User: The target is the DED domain of human caspase-10.

Target sequence: SFREKLLIIDSNLGVQDVENLKFLCIGLVPNKKLEKSSSASDVFEHLLAEDLLSEEDPFFLAELLYIIRQKKLLQHLNC

Starting minibinder: MRRRLPFEEDDEEVAEILASLAESSGARDYRIVPFEGGSYLEFYSRYEPKGASEFLRERARELRRRQ

Backbone model:
Amino acid sequence: SFREKLLIIDSNLGVQDVENLKFLCIGLVPNKKLEKSSSASDVFEHLLAEDLLSEEDPFFLAELLYIIRQKKLLQHLNC
Amino acid sequence: MRRRLPFEEDDEEVAEILASLAESSGARDYRIVPFEGGSYLEFYSRYEPKGASEFLRERARELRRRQ
Repeated sequence: SFREKLLIIDSNLGVQDVENLKFLCIGLVPNKKLEKSSSASDVFEHLLAEDLLSEEDPFFLAELLYIIRQKKLLQHLNC
Repeated sequence: MRRRLPFEEDDEEVAEILASLAESSGARDYRIVPFEGGSYLEFYSRYEPKGASEFLRERARELRRRQ
């Protein structure tokens, strides 16, 4: 499922990657939600809630992953 | 609304992955558009997130500077 793909991506991201993702989402996800986020999955749930991420439109996340130098993880969106 | 996701010209694997992703997500009006120094995945979206790409580009530049 799409949520399983997000979990796989999360499993390949470290603490710095999560901090970089949170930085990139400032202004798009409310800061209170970002401050409470400790994992990539937390960030992904907020992106889903803000309608910035869906199975039909995963491209914002693809762009985020590319920016943080995780282009190898893009393949997991494509299954 | 037309959206563009830029990536570097030498990332042929990324272009293939993005094209496959567009097909699997059901996007029907997509293409890879080459330009000097890179390419775009171009596609149509019902939503135009004003300012989102600008925020992302600015923050991407700052992340690169920190390295």

Model: All structures and binding outcomes here are computed predictions, not measurements.

User: Round 1 makes the substitutions S20T/E62L in the binder. Are they worth keeping?

Model: No, predicted binding declines. In the starting design, binder S20 in the first helix grazes target N78, and binder E62 in the second helix rests against target F23. The variant cannot be placed reliably, so contacts do not explain the decline. The starting design remains the template, the design each new round builds on.

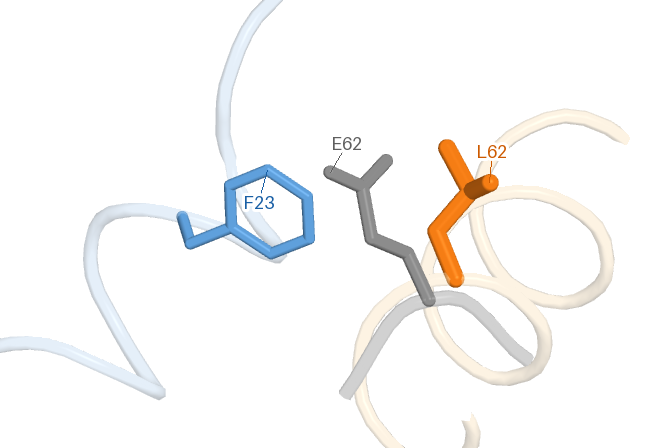
Binder E62L beside target F23, with the old side chain gray, the new one orange and the target's residues blue. Dashes in these pictures mark polar contacts in a single prediction; some don't hold up in repeat predictions, and the text doesn't count them.

User: Is the L5V/P6V variant of round 2 a stronger binder?

Model: No, it is predicted to bind about as well, and the template stays. In the binder's first strand, L5 lies against target F59 and E63, while the shorter valine reaches only E63. Binder position 6 is marginal with either residue. Elsewhere, a new hydrogen bond from binder S24 to target N78 may help offset lost packing.

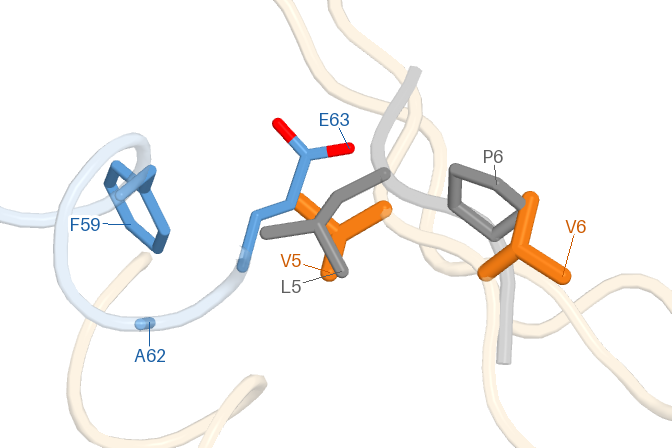
Binder L5V/P6V with target F59, A62 and E63.

User: Does binding go down after E62R/L63A in round 3?

Model: No, it stays level in the prediction, and the template is unchanged. Binder E62 meets target F23, and binder L63 covers target N20, F23 and L24. Alanine offers much less nonpolar surface than leucine, but the variant's placement is uncertain, so it is unclear why no cost appears.

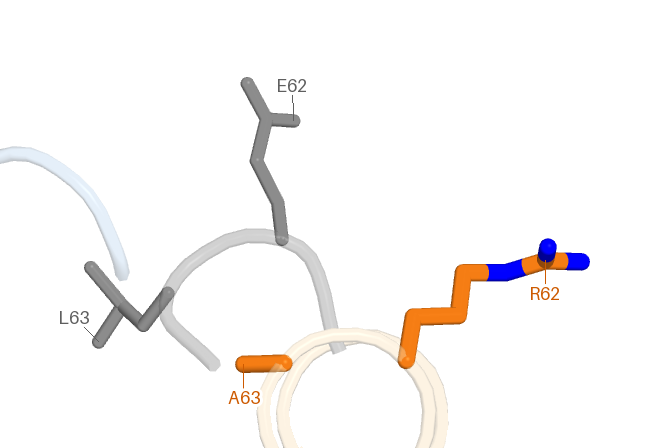
Binder E62R/L63A, with the old binder laid onto the new pose and no target residue near enough to draw.

User: What happens to binding with L18N/S25L in round 4?

Model: It is predicted to weaken, so neither substitution is kept. On the first helix, binder L18 skims target F59 and A62, and binder S25 skims target E56, P58 and F59. Polar asparagine may suit the nonpolar F59 and A62 poorly, but there is no dependable structure to support that reading.

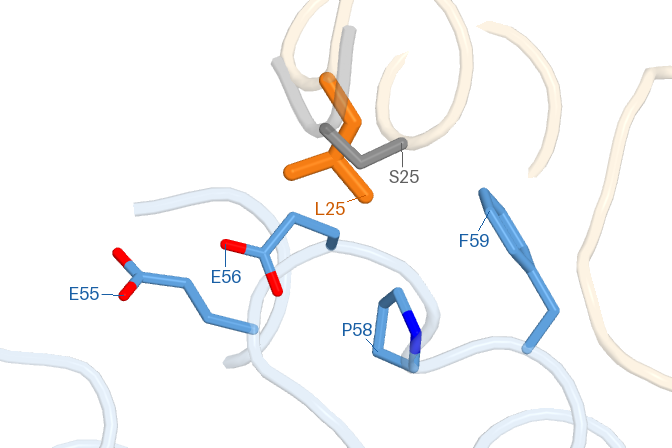
Binder S25L with target E55, E56, P58 and F59.

User: Does P6S/E62W in round 5 make the association less stable?

Model: Yes, the modelled association is less stable, and the template stays. Binder P6 sits at the fringe of target E63 and Y66, and binder E62 leans on target F23. Tryptophan could in principle stack on that phenylalanine, but the variant's position is too uncertain to show what either new residue does.

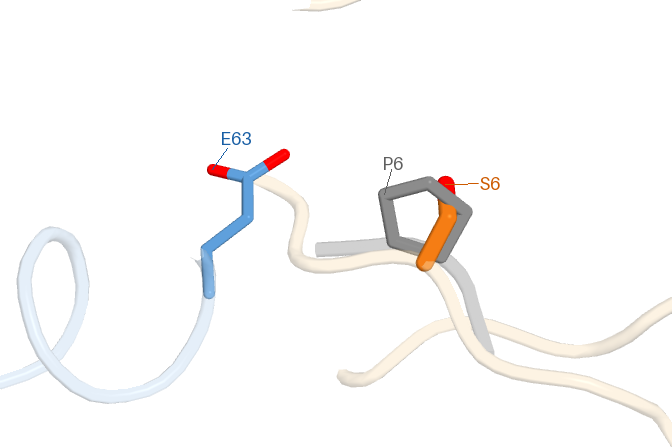
Binder P6S with target E63.

User: Is the effect of L5I/F55K in round 6 enhancing, neutral or detrimental?

Model: Enhancing, with a large gain in predicted affinity, and this becomes the template. Binder I5 keeps leucine's contacts with target F59 and E63. On the second helix, binder K55 lies against target L28 as phenylalanine does, plausibly through its long carbon chain. Elsewhere, binder P49 meets target L52, binder K50 forms a salt bridge with target E50, and binder S25 hydrogen-bonds to the backbone of target E56, although binder R59 loses its bond to the backbone of target I26. The gain may come from this wider adjustment, and neither substitution can be credited alone.

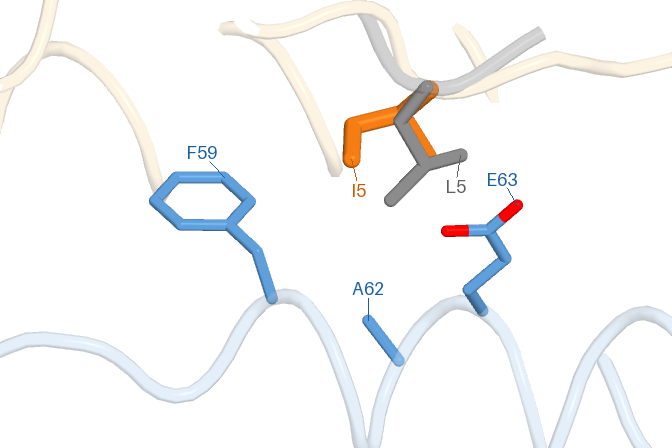
Binder L5I with target F59, A62 and E63.

User: Round 7 tries K50H/K55S. Would that be worth adopting?

Model: No, computed binding declines, so both lysines stay. Histidine at binder loop position 50 gives up the salt bridge to target E50 and finds no lasting partner. Serine at binder position 55 loses target L28 and only brushes I26. Lost charge and shorter reach are both plausible causes.

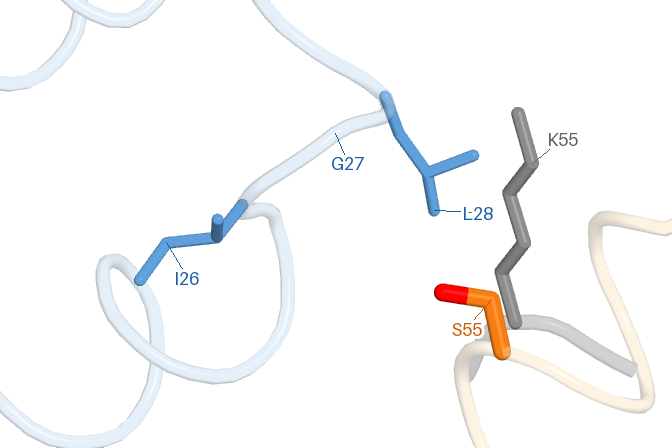
Binder K55S with target I26, G27 and L28.

User: Does F7I/S53Y in round 8 give a stronger binder?

Model: Yes, slightly stronger by prediction, and it becomes the template. Binder S53 in the second helix hardly reaches target E63, whereas tyrosine lies against target F60 and E63 and hydrogen-bonds to the F60 backbone. Binder I7 retains little of phenylalanine's contact with target Y66, and the salt bridge from binder K50 disappears. These trades may explain why the gain is small.

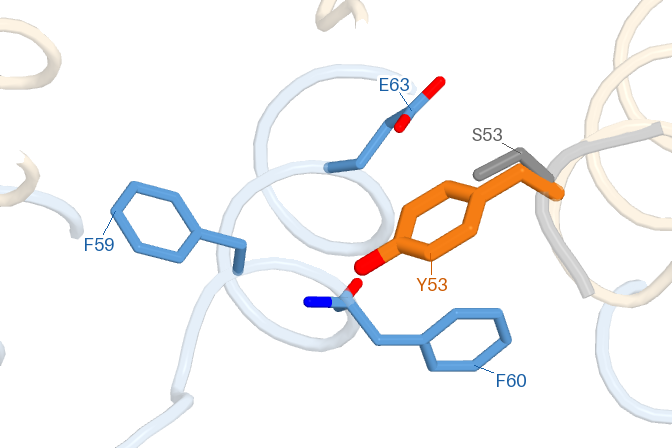
Binder S53Y with target F59, F60 and E63.

User: After P6N/R64I in round 9, does binding drop?

Model: Yes, it is predicted to drop, and the template stays. Binder R64 hydrogen-bonds to the backbone of target I67 but sits near the like charge of target R69. Isoleucine removes both the repulsion and the bond, and makes no steady contact, so the bond may matter more. Binder N6 only grazes target Y66, though replacing proline could also contribute.

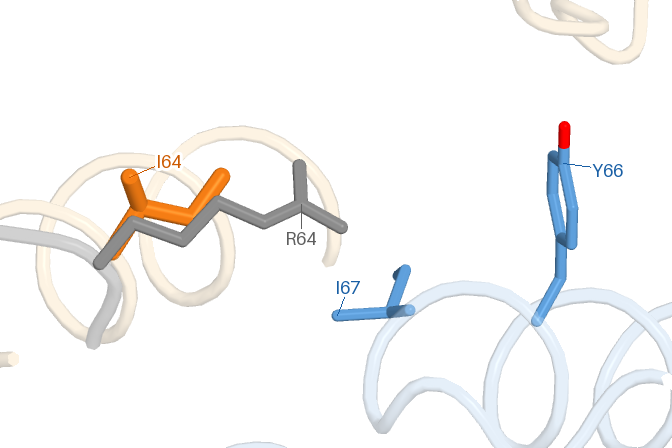
Binder R64I with target Y66 and I67.

User: What happens if we go with P6V/L63R in round 10?

Model: Predicted binding gets much weaker, and the pair is dropped. Binder L63 spans target N20, F23 and L24, while arginine keeps only F23, suggesting that a long, charged side chain fits this largely nonpolar patch poorly. Binder V6 stays as peripheral as proline, but nearby binder E8 loses its backbone hydrogen bond to target Y66.

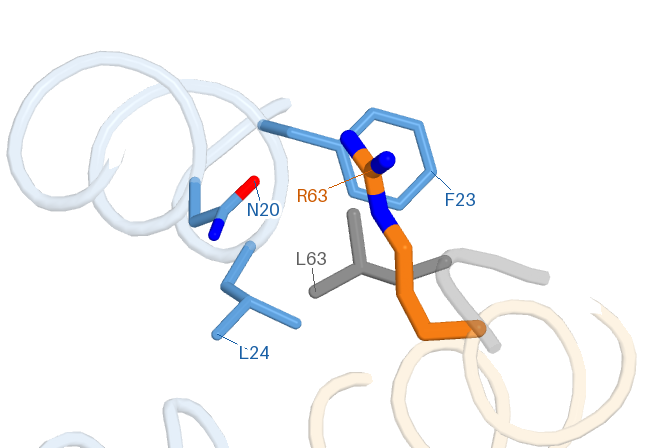
Binder L63R with target N20, F23 and L24.

User: Does L21F/L63Q in round 11 destabilize the complex?

Model: Yes, it is predicted to be far less stable, so the template stays. Binder L21 nestles among target P58, F59, L77 and N78, and binder L63 covers the patch around target F23. Phenylalanine may be too bulky for the first site and glutamine too polar for the second, but without a reliable pose this is conjecture.

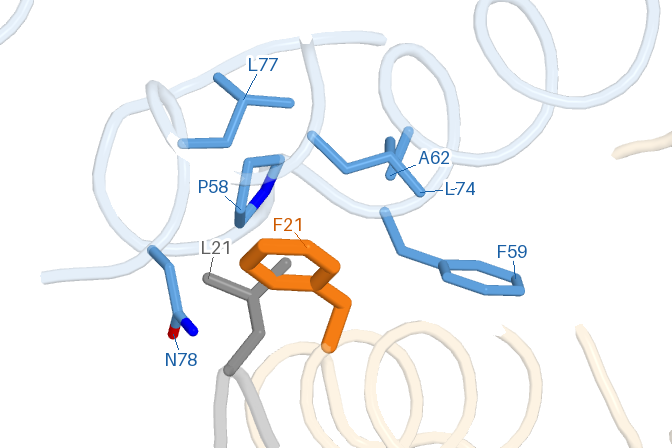
Binder L21F with target P58, F59, A62, L74, L77 and N78.

User: How would you classify R4K/Y53L in round 12: enhancing, neutral or detrimental?

Model: Neutral for predicted affinity, and it is not carried forward. Binder K4 loses arginine's faint contact with target E63. Binder L53 still meets target F60, but lacks tyrosine's backbone hydrogen bond and its contact with target E63. That bond may be dispensable, or new contacts from binder Y47 to target E56 and D57 may compensate.

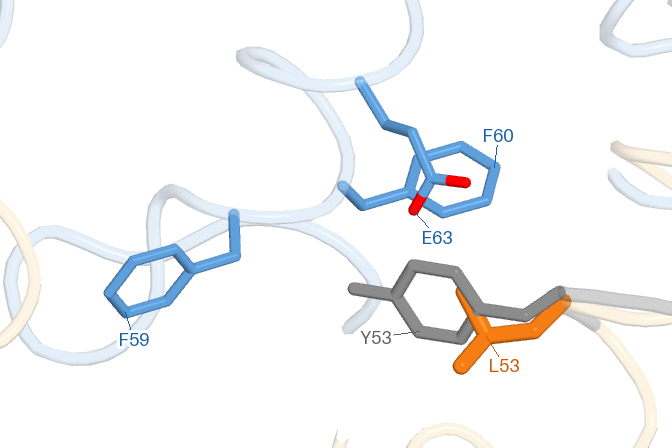
Binder Y53L with target F59, F60 and E63.

User: Would P6E/R59P in round 13 be worth keeping?

Model: No, modelled binding falls sharply, and the template stays. Binder R59 stretches across target F23, L24 and I26, while proline reaches only F23. Proline also lacks the backbone hydrogen that a helix needs, so it may distort the second helix. Binder E6 just skims target Y66, and neighboring binder I5 loses target F59 and E63.

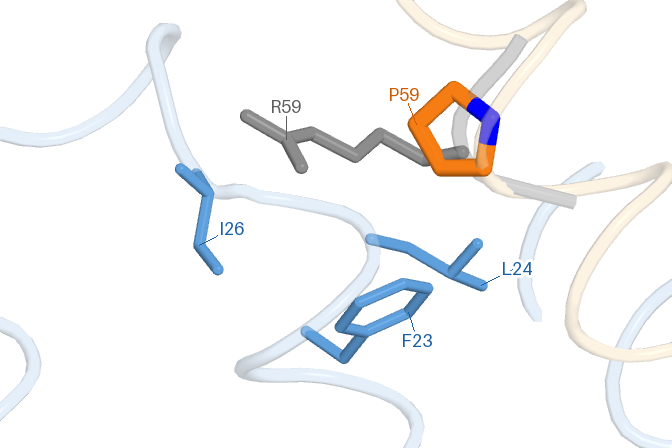
Binder R59P with target F23, L24 and I26.

User: Is the P49L/R59A variant of round 14 a stronger binder?

Model: Yes, it is predicted to be slightly stronger, and it becomes the template. Both positions actually lose contact: binder A59 keeps only target L24, and loop residue L49 merely brushes target D51 and L52, where proline rests against L52. The gain may arise elsewhere, as binder L18 settles against target F59 and A62 and binder I17 reaches target N78. Alanine favors helices, which could explain why it is tolerated where proline seems not to be.

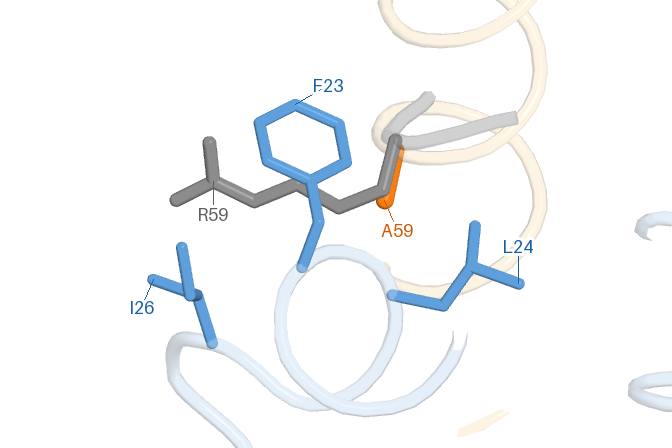
Binder R59A with target F23, L24 and I26.

User: Does binding go down with S25Y/L63H in round 15?

Model: Yes, computed binding goes down, so neither is kept. Binder S25 hydrogen-bonds to target D57. Tyrosine trades this for bonds to target K5 and the L77 backbone, plus contacts with target E55, P58 and L77. Binder H63 touches the same residues as leucine but is more polar. That polarity, or the loss of packing at binder V14, I17 and L18, may outweigh the added contacts.

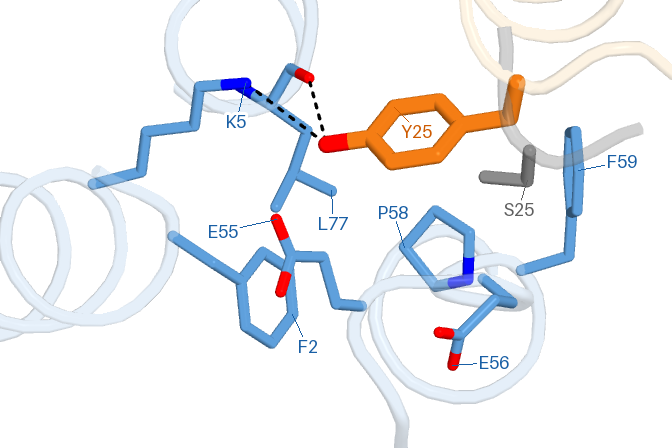
Binder S25Y, with the old binder laid onto the new pose, near target residues including K5, E55, P58 and L77.

User: What does E13D/E58R in round 16 do to binding?

Model: It improves slightly in the prediction, and the variant becomes the template. Neither binder position, 13 in the first helix or 58 in the second, holds a steady target contact before or after, so contacts do not explain the gain. An indirect effect of the more positive charge is possible.

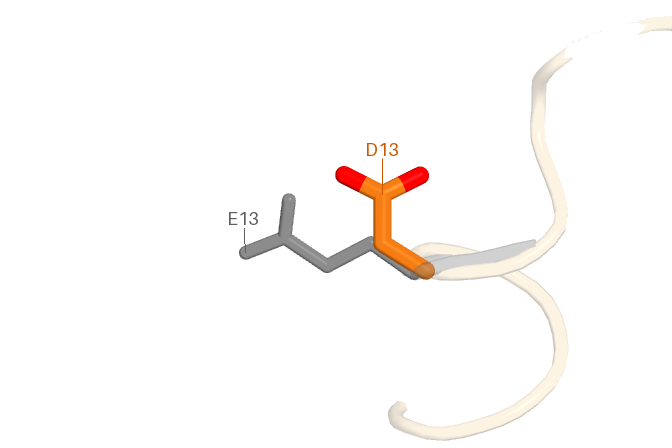
Binder E13D, with no target residue close enough to draw.

User: Does I17F/L21M in round 17 make the association less stable?

Model: Yes, far less stable as modelled, and the template stays. Binder F17 keeps isoleucine's contacts with target L74 and N78 and adds L77. Binder M21 extends from target L77 to P58, F59 and A62. However, binder S25 loses its hydrogen bond to target D57, and binder R57 its salt bridge to target E63. The bulkier or longer side chains may shift the binder away from those polar partners.

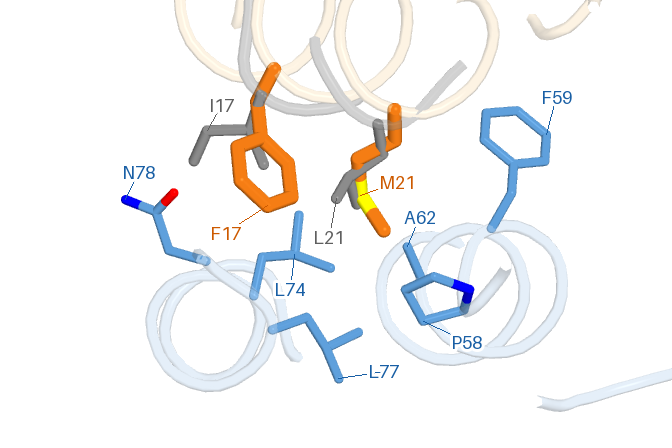
Binder I17F/L21M with target P58, F59, A62, L74, L77 and N78.

User: Is P6E/L49P in round 18 enhancing, neutral or detrimental?

Model: Detrimental to predicted affinity, so it is dropped. Little changes locally: binder position 6 still grazes target Y66, and binder position 49 meets target L52 in both the current template and the variant. The cost may be indirect, since binder E8 and R57 lose salt bridges to target R69 and E63, respectively, and binder R64 loses its bond to the target I67 backbone.

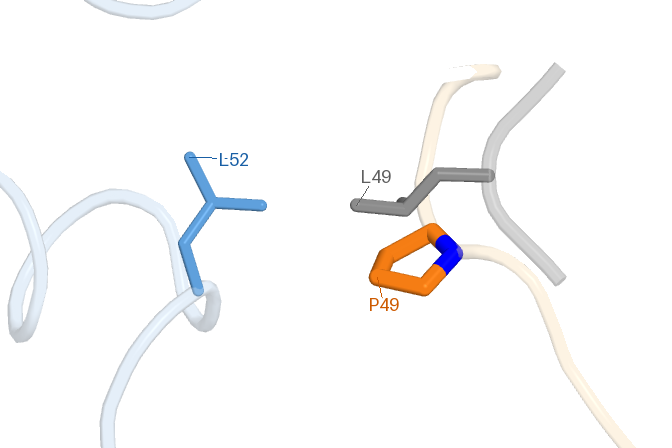
Binder L49P with target L52.

User: Round 19 tries I7F/A59R. Is that worth adopting?

Model: No, predicted binding declines steeply, and the template stays. Both starting residues regain their earlier contacts, binder F7 with target Y66 and binder R59 with target F23, L24 and I26. Yet binder R3 switches its salt bridge from target E63 to D57, binder I5 loses target E63, and binder E8 loses its salt bridge to target R69. The larger side chains may no longer suit the way this template sits.

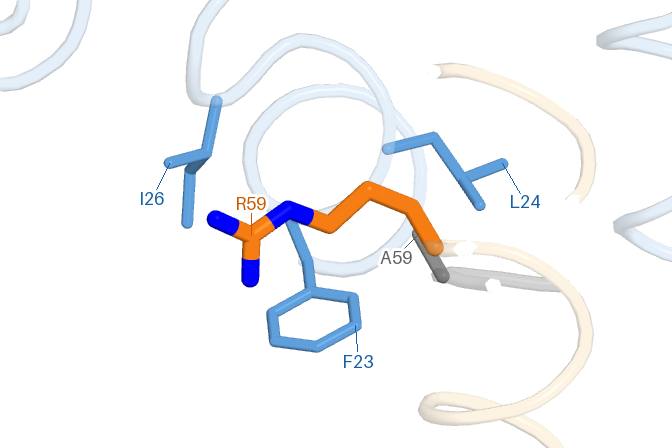
Binder A59R with target F23, L24 and I26.

User: Which design comes out best overall?

Model: The template from round 16, carrying L5I/F7I/E13D/P49L/S53Y/F55K/E58R/R59A. It is predicted to bind far better than the start, and its interface is modelled with confidence.

Final sequence: MRRRIPIEEDDEDVAEILASLAESSGARDYRIVPFEGGSYLEFYSRYELKGAYEKLRRAARELRRRQ

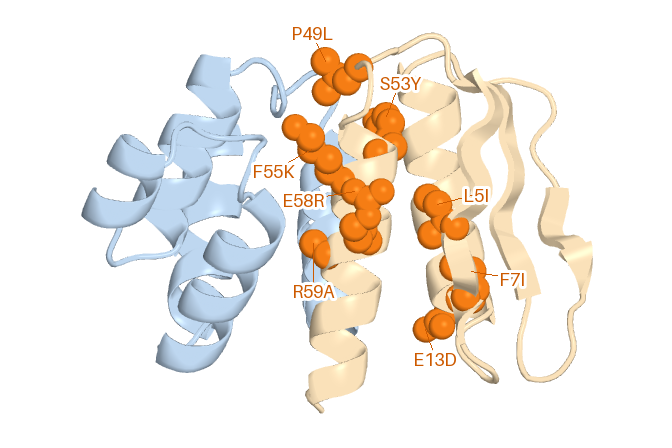
The whole final complex, with the target pale blue, the binder pale orange and the side chains that differ from the start as orange spheres.

User: What does this target want from a binder?

Model: The predictions favor moderately sized nonpolar side chains over two patches. On one, binder L56 contacts target L24, F60, E63, L64 and I67, supported by the small binder A59 and A60, while binder L63 covers target N20, F23 and L24. On the other, binder I5, L18, A22 and F43 gather around target F59, and binder V14, I17 and L21 run along target Y66, L74 and L77.

Around these they favor complementary polar groups. Binder R3 and R57 pair with target E63, binder E8 and D11 pair with target R69 and K71 and hydrogen-bond to target Y66, and binder S25 bonds to target D57. Several of these positions, like binder L56, are never varied, so their roles rest on the structures alone.

The largest predicted gain comes with binder I5 and K55 together. Tyrosine and leucine both appear acceptable at binder position 53, although neither Y53 nor K55 is among the final model's main contacts.

On the binder, the predictions argue against proline at 59, bulkier or longer residues at 17, 21 and 25, and large polar or charged residues at 63, where alanine is tolerated only in an uncertain model. Replacing binder P6 or E62 never accompanies a gain. Because substitutions come in pairs, each of these preferences is an inference. Overall, the predictions favor side chains that fit the whole interface over those that simply add local contact.